Antibody side chains against a CPXCG motif-containing cysteine-rich protein

The site on this Bacteroidales protein posed a problem of mixed chemistry. Its strands placed hydrophobic side chains among both acidic and basic ones, so an antibody had to cover nonpolar surface while accommodating charges of either sign. All structures and outcomes here came from computation, and no binding was measured.

Target sequence: MAQIYLIRCPECNKKYECIKGILVSECNLDPIPEERLEESPAICPHCGHKLSLQDEGSEQYIEMFFLAD

Starting antibody Fv: VH: QVQLQQPGTDLVKPGASVKLSCKASGYDFTFASIHWVKQRPGQGLEWIGNIYPYNGEINQNEKFKNKATLTVDKSSSTAYMHLSSLTSEDSAVYYCAIDYYKSNYWGQGTTLTVSS VL: DIVMTQSQKFMSTSVGDRVSVTCKASQNVDSYVAWYQQKPGQSPKALIYSASRRMSGVPDRFTGSGSGTDFTLTISDVQSEDLTEYFCEQHFIYPTTFGGGTKLEIK

The predicted pose of the binder on its target:
């Protein structure tokens, strides 16, 4: 199951949703394993800023998360 | 149980200052930004700002930059909002709130009355 | 700042009806609108985030829709406890801003 993260971009301060994780049919992990987060940074669709969700302090930019249905 | 505890009321005189508190429990205090919201009858809800307790980073509504100062005390898991130079316009209910995982949590609010 | 407008301050409805509360943003907010319920003497309660994502524990009769500037909260099969006040909020960019509210009343 994929997780949907509500992210605030550190550069432009606009929010966006970022989908990270394994497709539901392959694995239902809650939350998504951390190694997958590091391999696929969040990319702001508004300004292109790359946010590594494993970096210290990056949690402040994760406003909320949801499970994809 | 995530909880945000606020004092129910506070009464202050015009021109004074007040420090409103929001004590968090039931989660890791450093992992969620604490938001402050003002509610006046007829004026609706106004976002004042937030603070990220891990590193103290603040985002604040420009309207409140000279009115409200946000701080945290990590050792007591408490967020504070200092309101200065109080006028009748500051009489309101003040909420603290967080988003944590898939849920949104609010304190019960502090009713601030500024009265001569 | 982005202005959120709820053009109807009051709406009359009956238990069992379907009612829609609307909210308009002064500029594009993509899908980043939340809906809150507030009962008298209580703090707000989030119902919907990101236009259509229902929060945990919120009944299925609450649905959200819209994108861009026009957003709707629909309540099907209205219950007596739903006859209270609803606010929209854009959470796209700081400062986050709220609509003025819509109070649902018994017809």
């Amino acid at each position: 199951m994929a997780q949907i993260y509500l992210i605030r971009c550190p550069e432009c301060n606009k929010k966006y949703e970022c989908i990270k994780g394994i497709l539901v049919s392959e694995c239902n992990l809650d939350p998504i394993p951390e190694e997958r987060l590091e391999e696929s940074p969040a990319i702001c669709p508004h300004c292109g800023h790359k946010l590594s969700l494993q970096d210290e302090g990056s949690e402040q930019y994760i406003e909320m998360f949801f499970l994809a249905d | 149980q995530v909880q945000l505890q606020q004092p129910g009321t506070d009464l202050v005189k015009p021109g004074a200052s007040v420090k409103l508190s929001c004590k968090a429990s039931g989660y890791d205090f450093t992992f969620a930004s604490i938001h402050w919201v003002k509610q006046r009858p007829g004026q609706g809800l106004e976002w004042i700002g937030n603070i990220y307790p891990y590193n103290g980073e603040i985002n604040q509504n420009e309207k409140f930059k000279n009115k409200a100062t946000l701080t945290v005390d990590k050792s007591s898991s408490t967020a504070y909002m200092h309101l200065s130079s109080l006028t009748s316009e500051d009489s309101a209910v003040y909420y603290c709130a967080i988003d944590y995982y898939k849920s949104n949590y609010w304190g019960q609010g502090t009713t601030l009355t500024v009265s001569s | 700042d982005i202005v959120m407008t709820q053009s109807q301050k009051f709406m009359s409805t009956s238990v069992g009806d379907r009612v829609s509360v609307t909210c308009k943003a002064s500029q594009n907010v993509d899908s980043y609108v939340a809906w809150y319920q507030q009962k008298p003497g209580q703090s707000p309660k989030a119902l919907i985030y990101s236009a259509s994502r229902r929060m945990s524990g919120v009944p299925d009769r609450f649905t959200g829709s819209g994108s861009g500037t026009d957003f709707t909260l629909t309540i099907s099969d209205v219950q007596s406890e739903d006859l209270t006040e609803y606010f929209c909020e854009q959470h796209f960019i700081y400062p986050t801003t709220f609509g003025g509210g819509t109070k649902l009343e018994i017809k």

Residues are numbered sequentially along each chain. Each trial made one mutation in the baseline, the best design up to that point.

The first trial made light-chain R53K, in CDR-L2, and the predicted hold on the target loosened. The arginine had rested against the target's I4 and F66 and formed a salt bridge with E17. Lysine kept the charge but gave no reliable pose, suggesting that arginine's broad, flat guanidinium group mattered too.

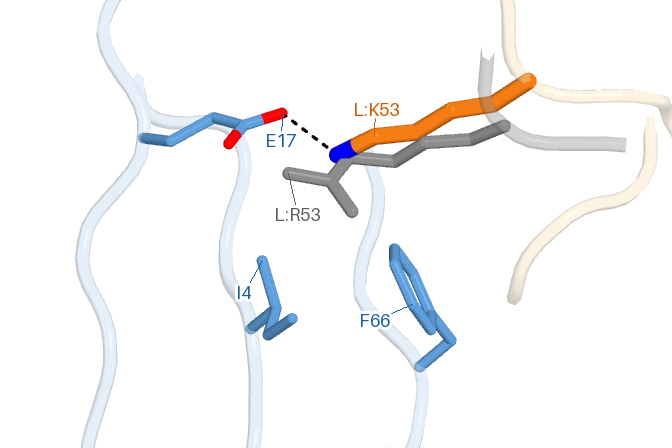
Light-chain R53K beside target I4, E17 and F66, with the old side chain gray, the new one orange and target residues blue. Throughout, dashed lines are the polar contacts of just the one model drawn; the text counts only contacts that most of the models share.

Swapping in light-chain Y94H, in CDR-L3, left a weaker predicted binder. The tyrosine had lain against the target's R8 and K15 and hydrogen-bonded to E63. The histidine variant could not be placed with confidence. Its smaller, more polar ring may have covered those long basic side chains poorly.

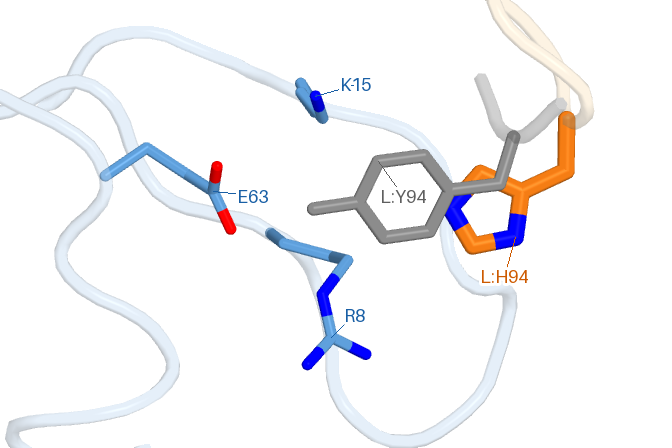
Light-chain Y94H, laid onto the baseline pose, near target R8, K15 and E63.

With heavy-chain Y54N, in CDR-H2, computed binding came out about equal to the baseline. The tyrosine had touched and hydrogen-bonded to the target's loop residue E56, whereas asparagine found no lasting partner. Heavy-chain Y52 lost contact with the target's E59 but gained hydrogen bonds to R8 and E63, which may have offset this and small losses elsewhere. The mutation was not kept.

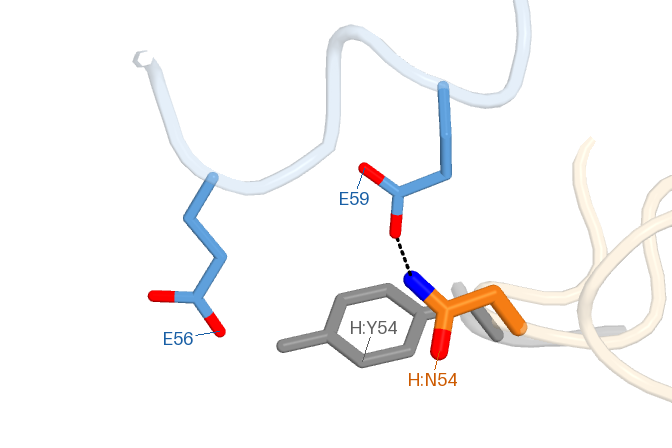
Heavy-chain Y54N near target E56 and E59.

In the light-chain Y94F variant, the modelled interaction was preserved. Phenylalanine still lay against the target's R8 and K15 but could not hydrogen-bond to E63. Taken with the histidine result, this suggested that the six-membered ring mattered more than the hydroxyl. The baseline retained tyrosine.

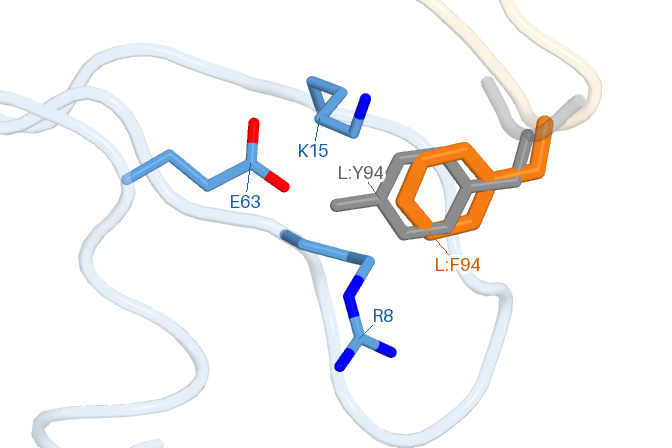
Light-chain Y94F with target R8, K15 and E63.

According to the prediction, heavy-chain D99L, in CDR-H3, bound worse than the baseline. The aspartate had touched the target's M64 while sitting close to the like charge of E63. Leucine removed that charge, yet no dependable pose emerged. A branched hydrophobic group may have been a poor neighbour for the target's carboxylate.

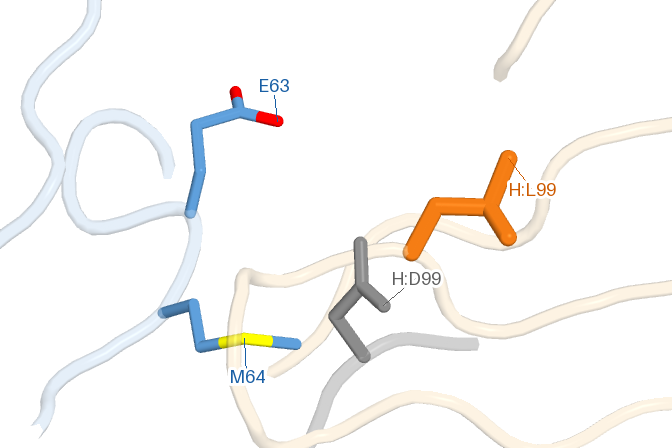
Heavy-chain D99L, laid onto the baseline pose, near target E63 and M64.

The next mutation was light-chain Y94K, and the computed grip was looser. Lysine might in principle have paired with the target's E63, but the complex had no convincing pose. It removed the ring and brought a positive charge toward the target's R8 and K15, either of which could have been costly.

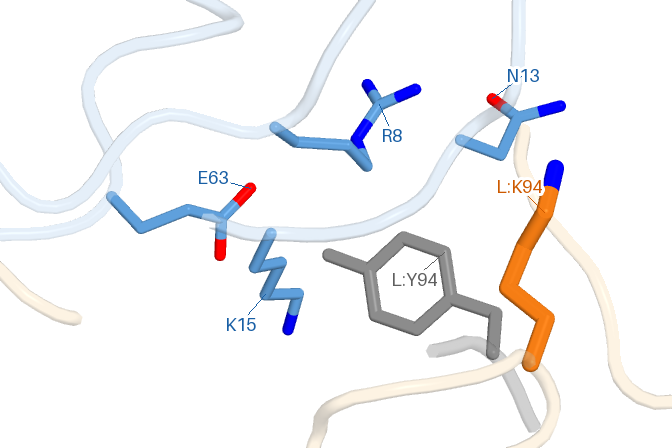
Light-chain Y94K, laid onto the baseline pose, among target R8, N13, K15 and E63.

Introducing light-chain M55W, in CDR-L2, gave a binder predicted to be about as good. Tryptophan met the target's M64, as methionine had. Heavy-chain K102 shifted from the target's F65 to F66, and heavy-chain Y54 let go of E56. The extra bulk was apparently tolerated without net benefit, so methionine stayed.

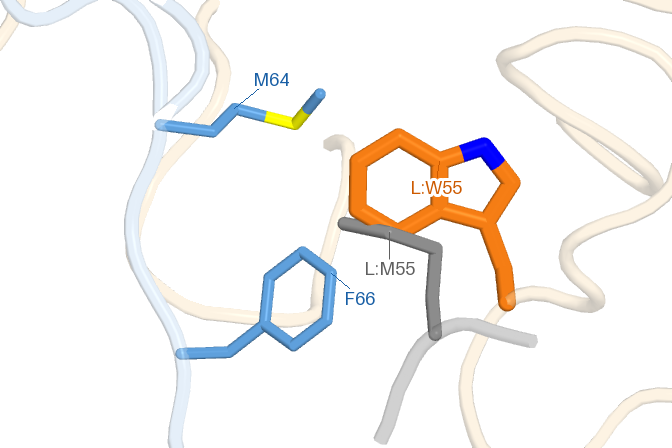
Light-chain M55W near target M64 and F66.

With heavy-chain D99N, predicted binding came out stronger than for the baseline. Asparagine kept the contact with the target's M64 without placing a negative charge beside E63. Heavy-chain K102 moved from the target's F65 to F66, and light-chain framework residue Y49 reached L6. Since leucine had also removed the charge, the gain probably depended on relieving repulsion while staying small and polar. This became the baseline.

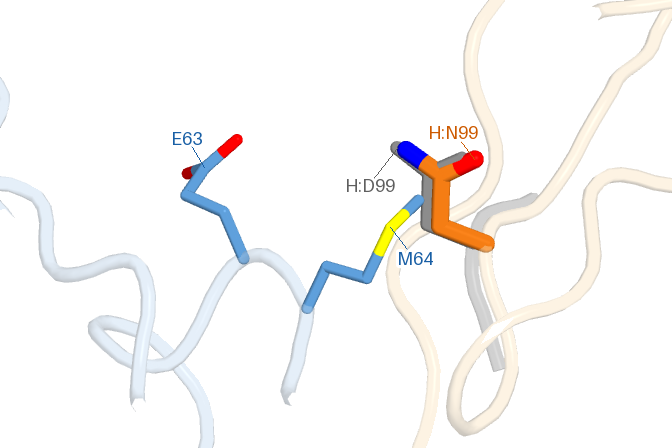
Heavy-chain D99N beside target E63 and M64.

In the heavy-chain Y52V variant, altered in CDR-H2, the computed interaction held roughly steady. Tyrosine had covered the target's helical E59 and Q60, while valine reached only Q60. Neighbours seemed to compensate, with heavy-chain F31 meeting the target's E59 and heavy-chain Y54 meeting G57 and Q60, although hydrogen bonds to E56 and E63 were lost. The mutation was not carried forward.

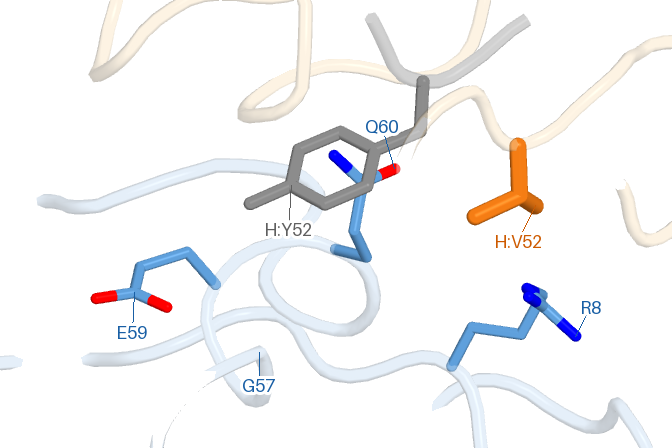
Heavy-chain Y52V with target R8, G57, E59 and Q60.

Light-chain F92Y, in CDR-L3, was predicted to bind worse than the baseline. Both rings leaned on the target's K14 and H46, and both residues made a backbone hydrogen bond with K15. The contacts therefore did not explain the cost of the added hydroxyl.

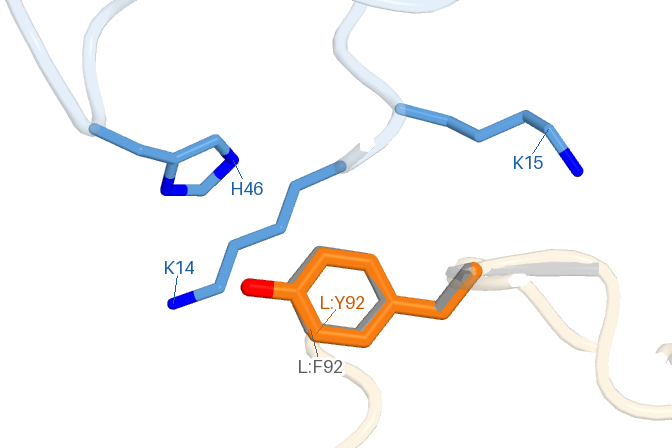
Light-chain F92Y beside target K14, K15 and H46.

The next trial made heavy-chain K102D, in CDR-H3, and the modelled hold tightened. Aspartate touched the target's F66, as lysine had, and added a backbone-to-backbone hydrogen bond with F65. No salt bridge appeared, so the shorter, oppositely charged side chain may have helped by letting the loop settle against the target's strand. The mutation joined D99N in the baseline.

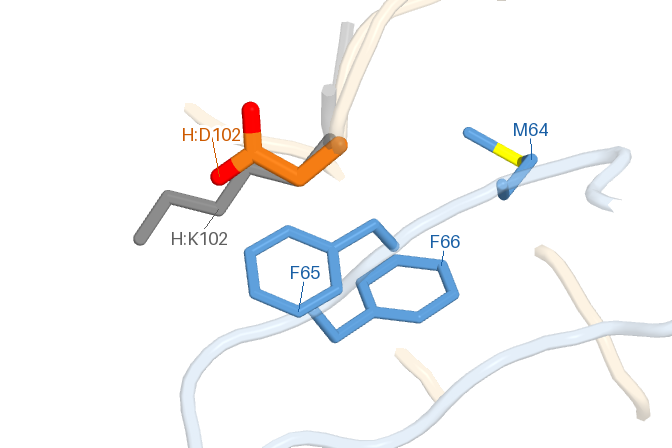
Heavy-chain K102D near target M64, F65 and F66.

Swapping in light-chain R53T left a far weaker predicted binder. Its pose was uncertain, and threonine, short and neutral, seemed unlikely to span the target's I4, F66 and E17 as arginine had. Lysine's earlier result suggested that the lost charge was only part of the explanation.

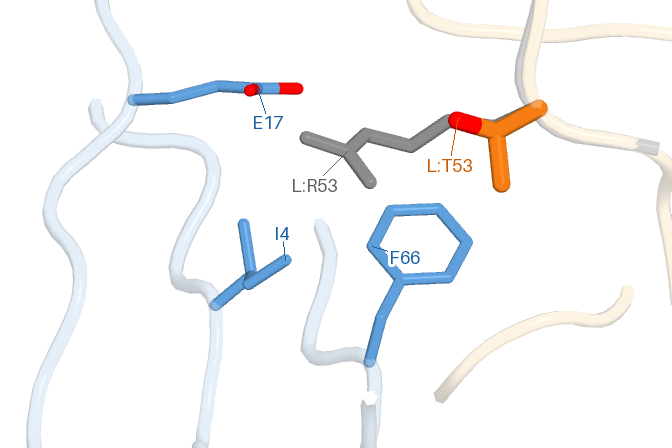
Light-chain R53T, laid onto the baseline pose, near target I4, E17 and F66.

With heavy-chain Y101A, in CDR-H3, computed binding came out about level with the baseline. Alanine kept both the contact and the backbone hydrogen bond that tyrosine made with the target's F65, while heavy-chain Y54 stopped resting on E56. Position 101 appeared to work mainly through its backbone. Tyrosine remained in place.

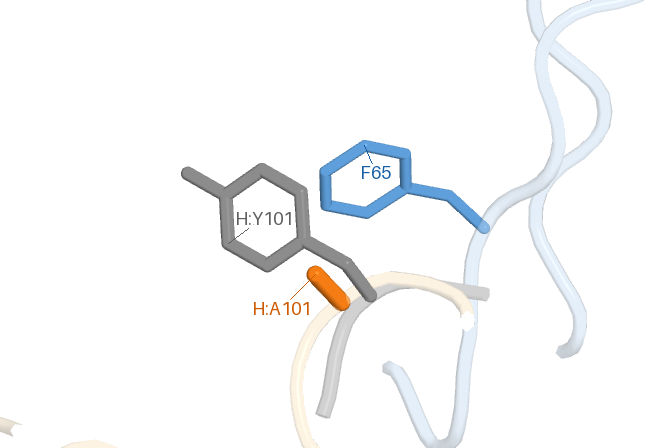
Heavy-chain Y101A beside target F65.

When light-chain R53K was tried on the baseline carrying heavy-chain D99N and K102D, the predicted interaction was greatly weakened. This time lysine reproduced arginine's contacts with the target's I4 and F66 and its salt bridge to E17, and light-chain Y49 gained contact with F66. These contacts did not account for the drop. A guanidinium group may offer better stacking and hydrogen-bond geometry than an amine with the same partners.

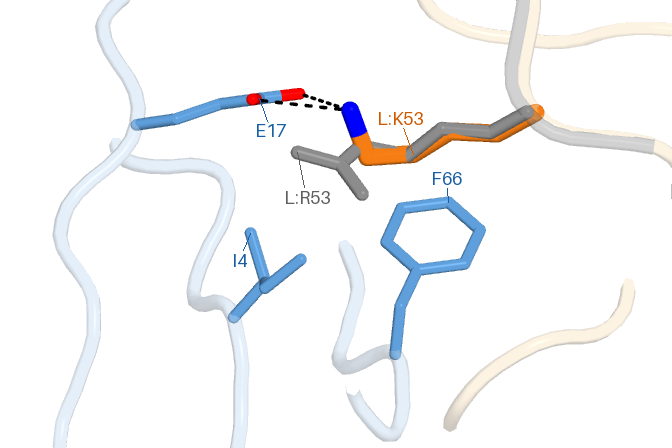
Light-chain R53K with target I4, E17 and F66.

According to the prediction, light-chain T96E, in CDR-L3, bound better than the baseline. Threonine had made no persistent contact, whereas the longer glutamate formed a salt bridge with the target's K15. It also came near the like charge of E63, but the attraction apparently outweighed that. Light-chain M55 gained contact with the target's F66, and light-chain Y94 hydrogen-bonded to R8. The mutation was kept.

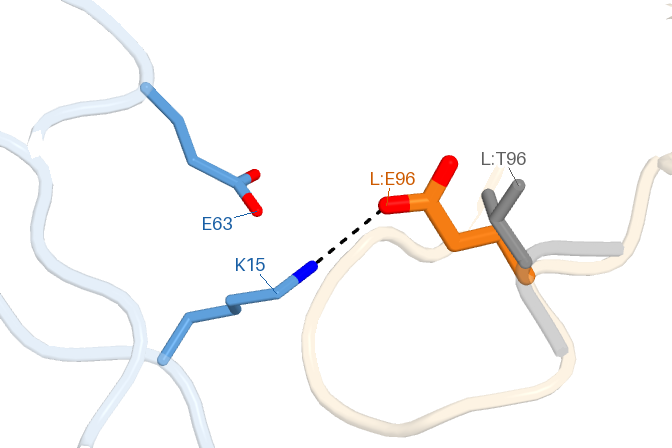
Light-chain T96E near target K15 and E63.

The best design overall combined heavy-chain D99N and K102D with light-chain T96E. It was predicted to bind far better than the starting antibody, though its modelled interface was only moderately certain.

Final antibody Fv: VH: QVQLQQPGTDLVKPGASVKLSCKASGYDFTFASIHWVKQRPGQGLEWIGNIYPYNGEINQNEKFKNKATLTVDKSSSTAYMHLSSLTSEDSAVYYCAINYYDSNYWGQGTTLTVSS VL: DIVMTQSQKFMSTSVGDRVSVTCKASQNVDSYVAWYQQKPGQSPKALIYSASRRMSGVPDRFTGSGSGTDFTLTISDVQSEDLTEYFCEQHFIYPETFGGGTKLEIK

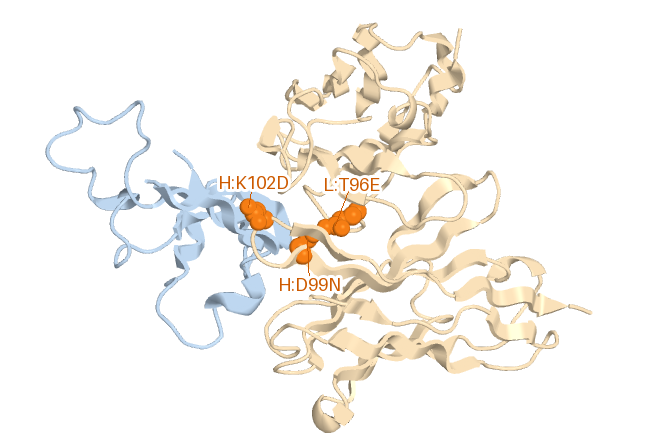
The whole final complex, with the target pale blue, the antibody pale orange and side chains that differ from the start as orange spheres.

The predictions favored a binder anchored on the target's strands. In the light chain, that meant arginine at 53 across the target's I4, E17 and F66, phenylalanine at 92 against K14 and H46, tyrosine or phenylalanine at 94 against R8 and K15, and glutamate at 96 to pair with K15. Light-chain Y32, Y49 and H91 also covered the target's L6 but were never varied. In the heavy chain, the predictions favored a small, neutral, polar residue at 99 beside the target's E63 and M64, and aspartate at 102, with the CDR-H3 backbone bonded to F65. Heavy-chain 52, 54 and 101 and light-chain 55 each tolerated the one substitution tried. The changes to avoid, on computed binding, were lysine or threonine at light-chain 53, tyrosine at light-chain 92, histidine or lysine at light-chain 94, and leucine at heavy-chain 99.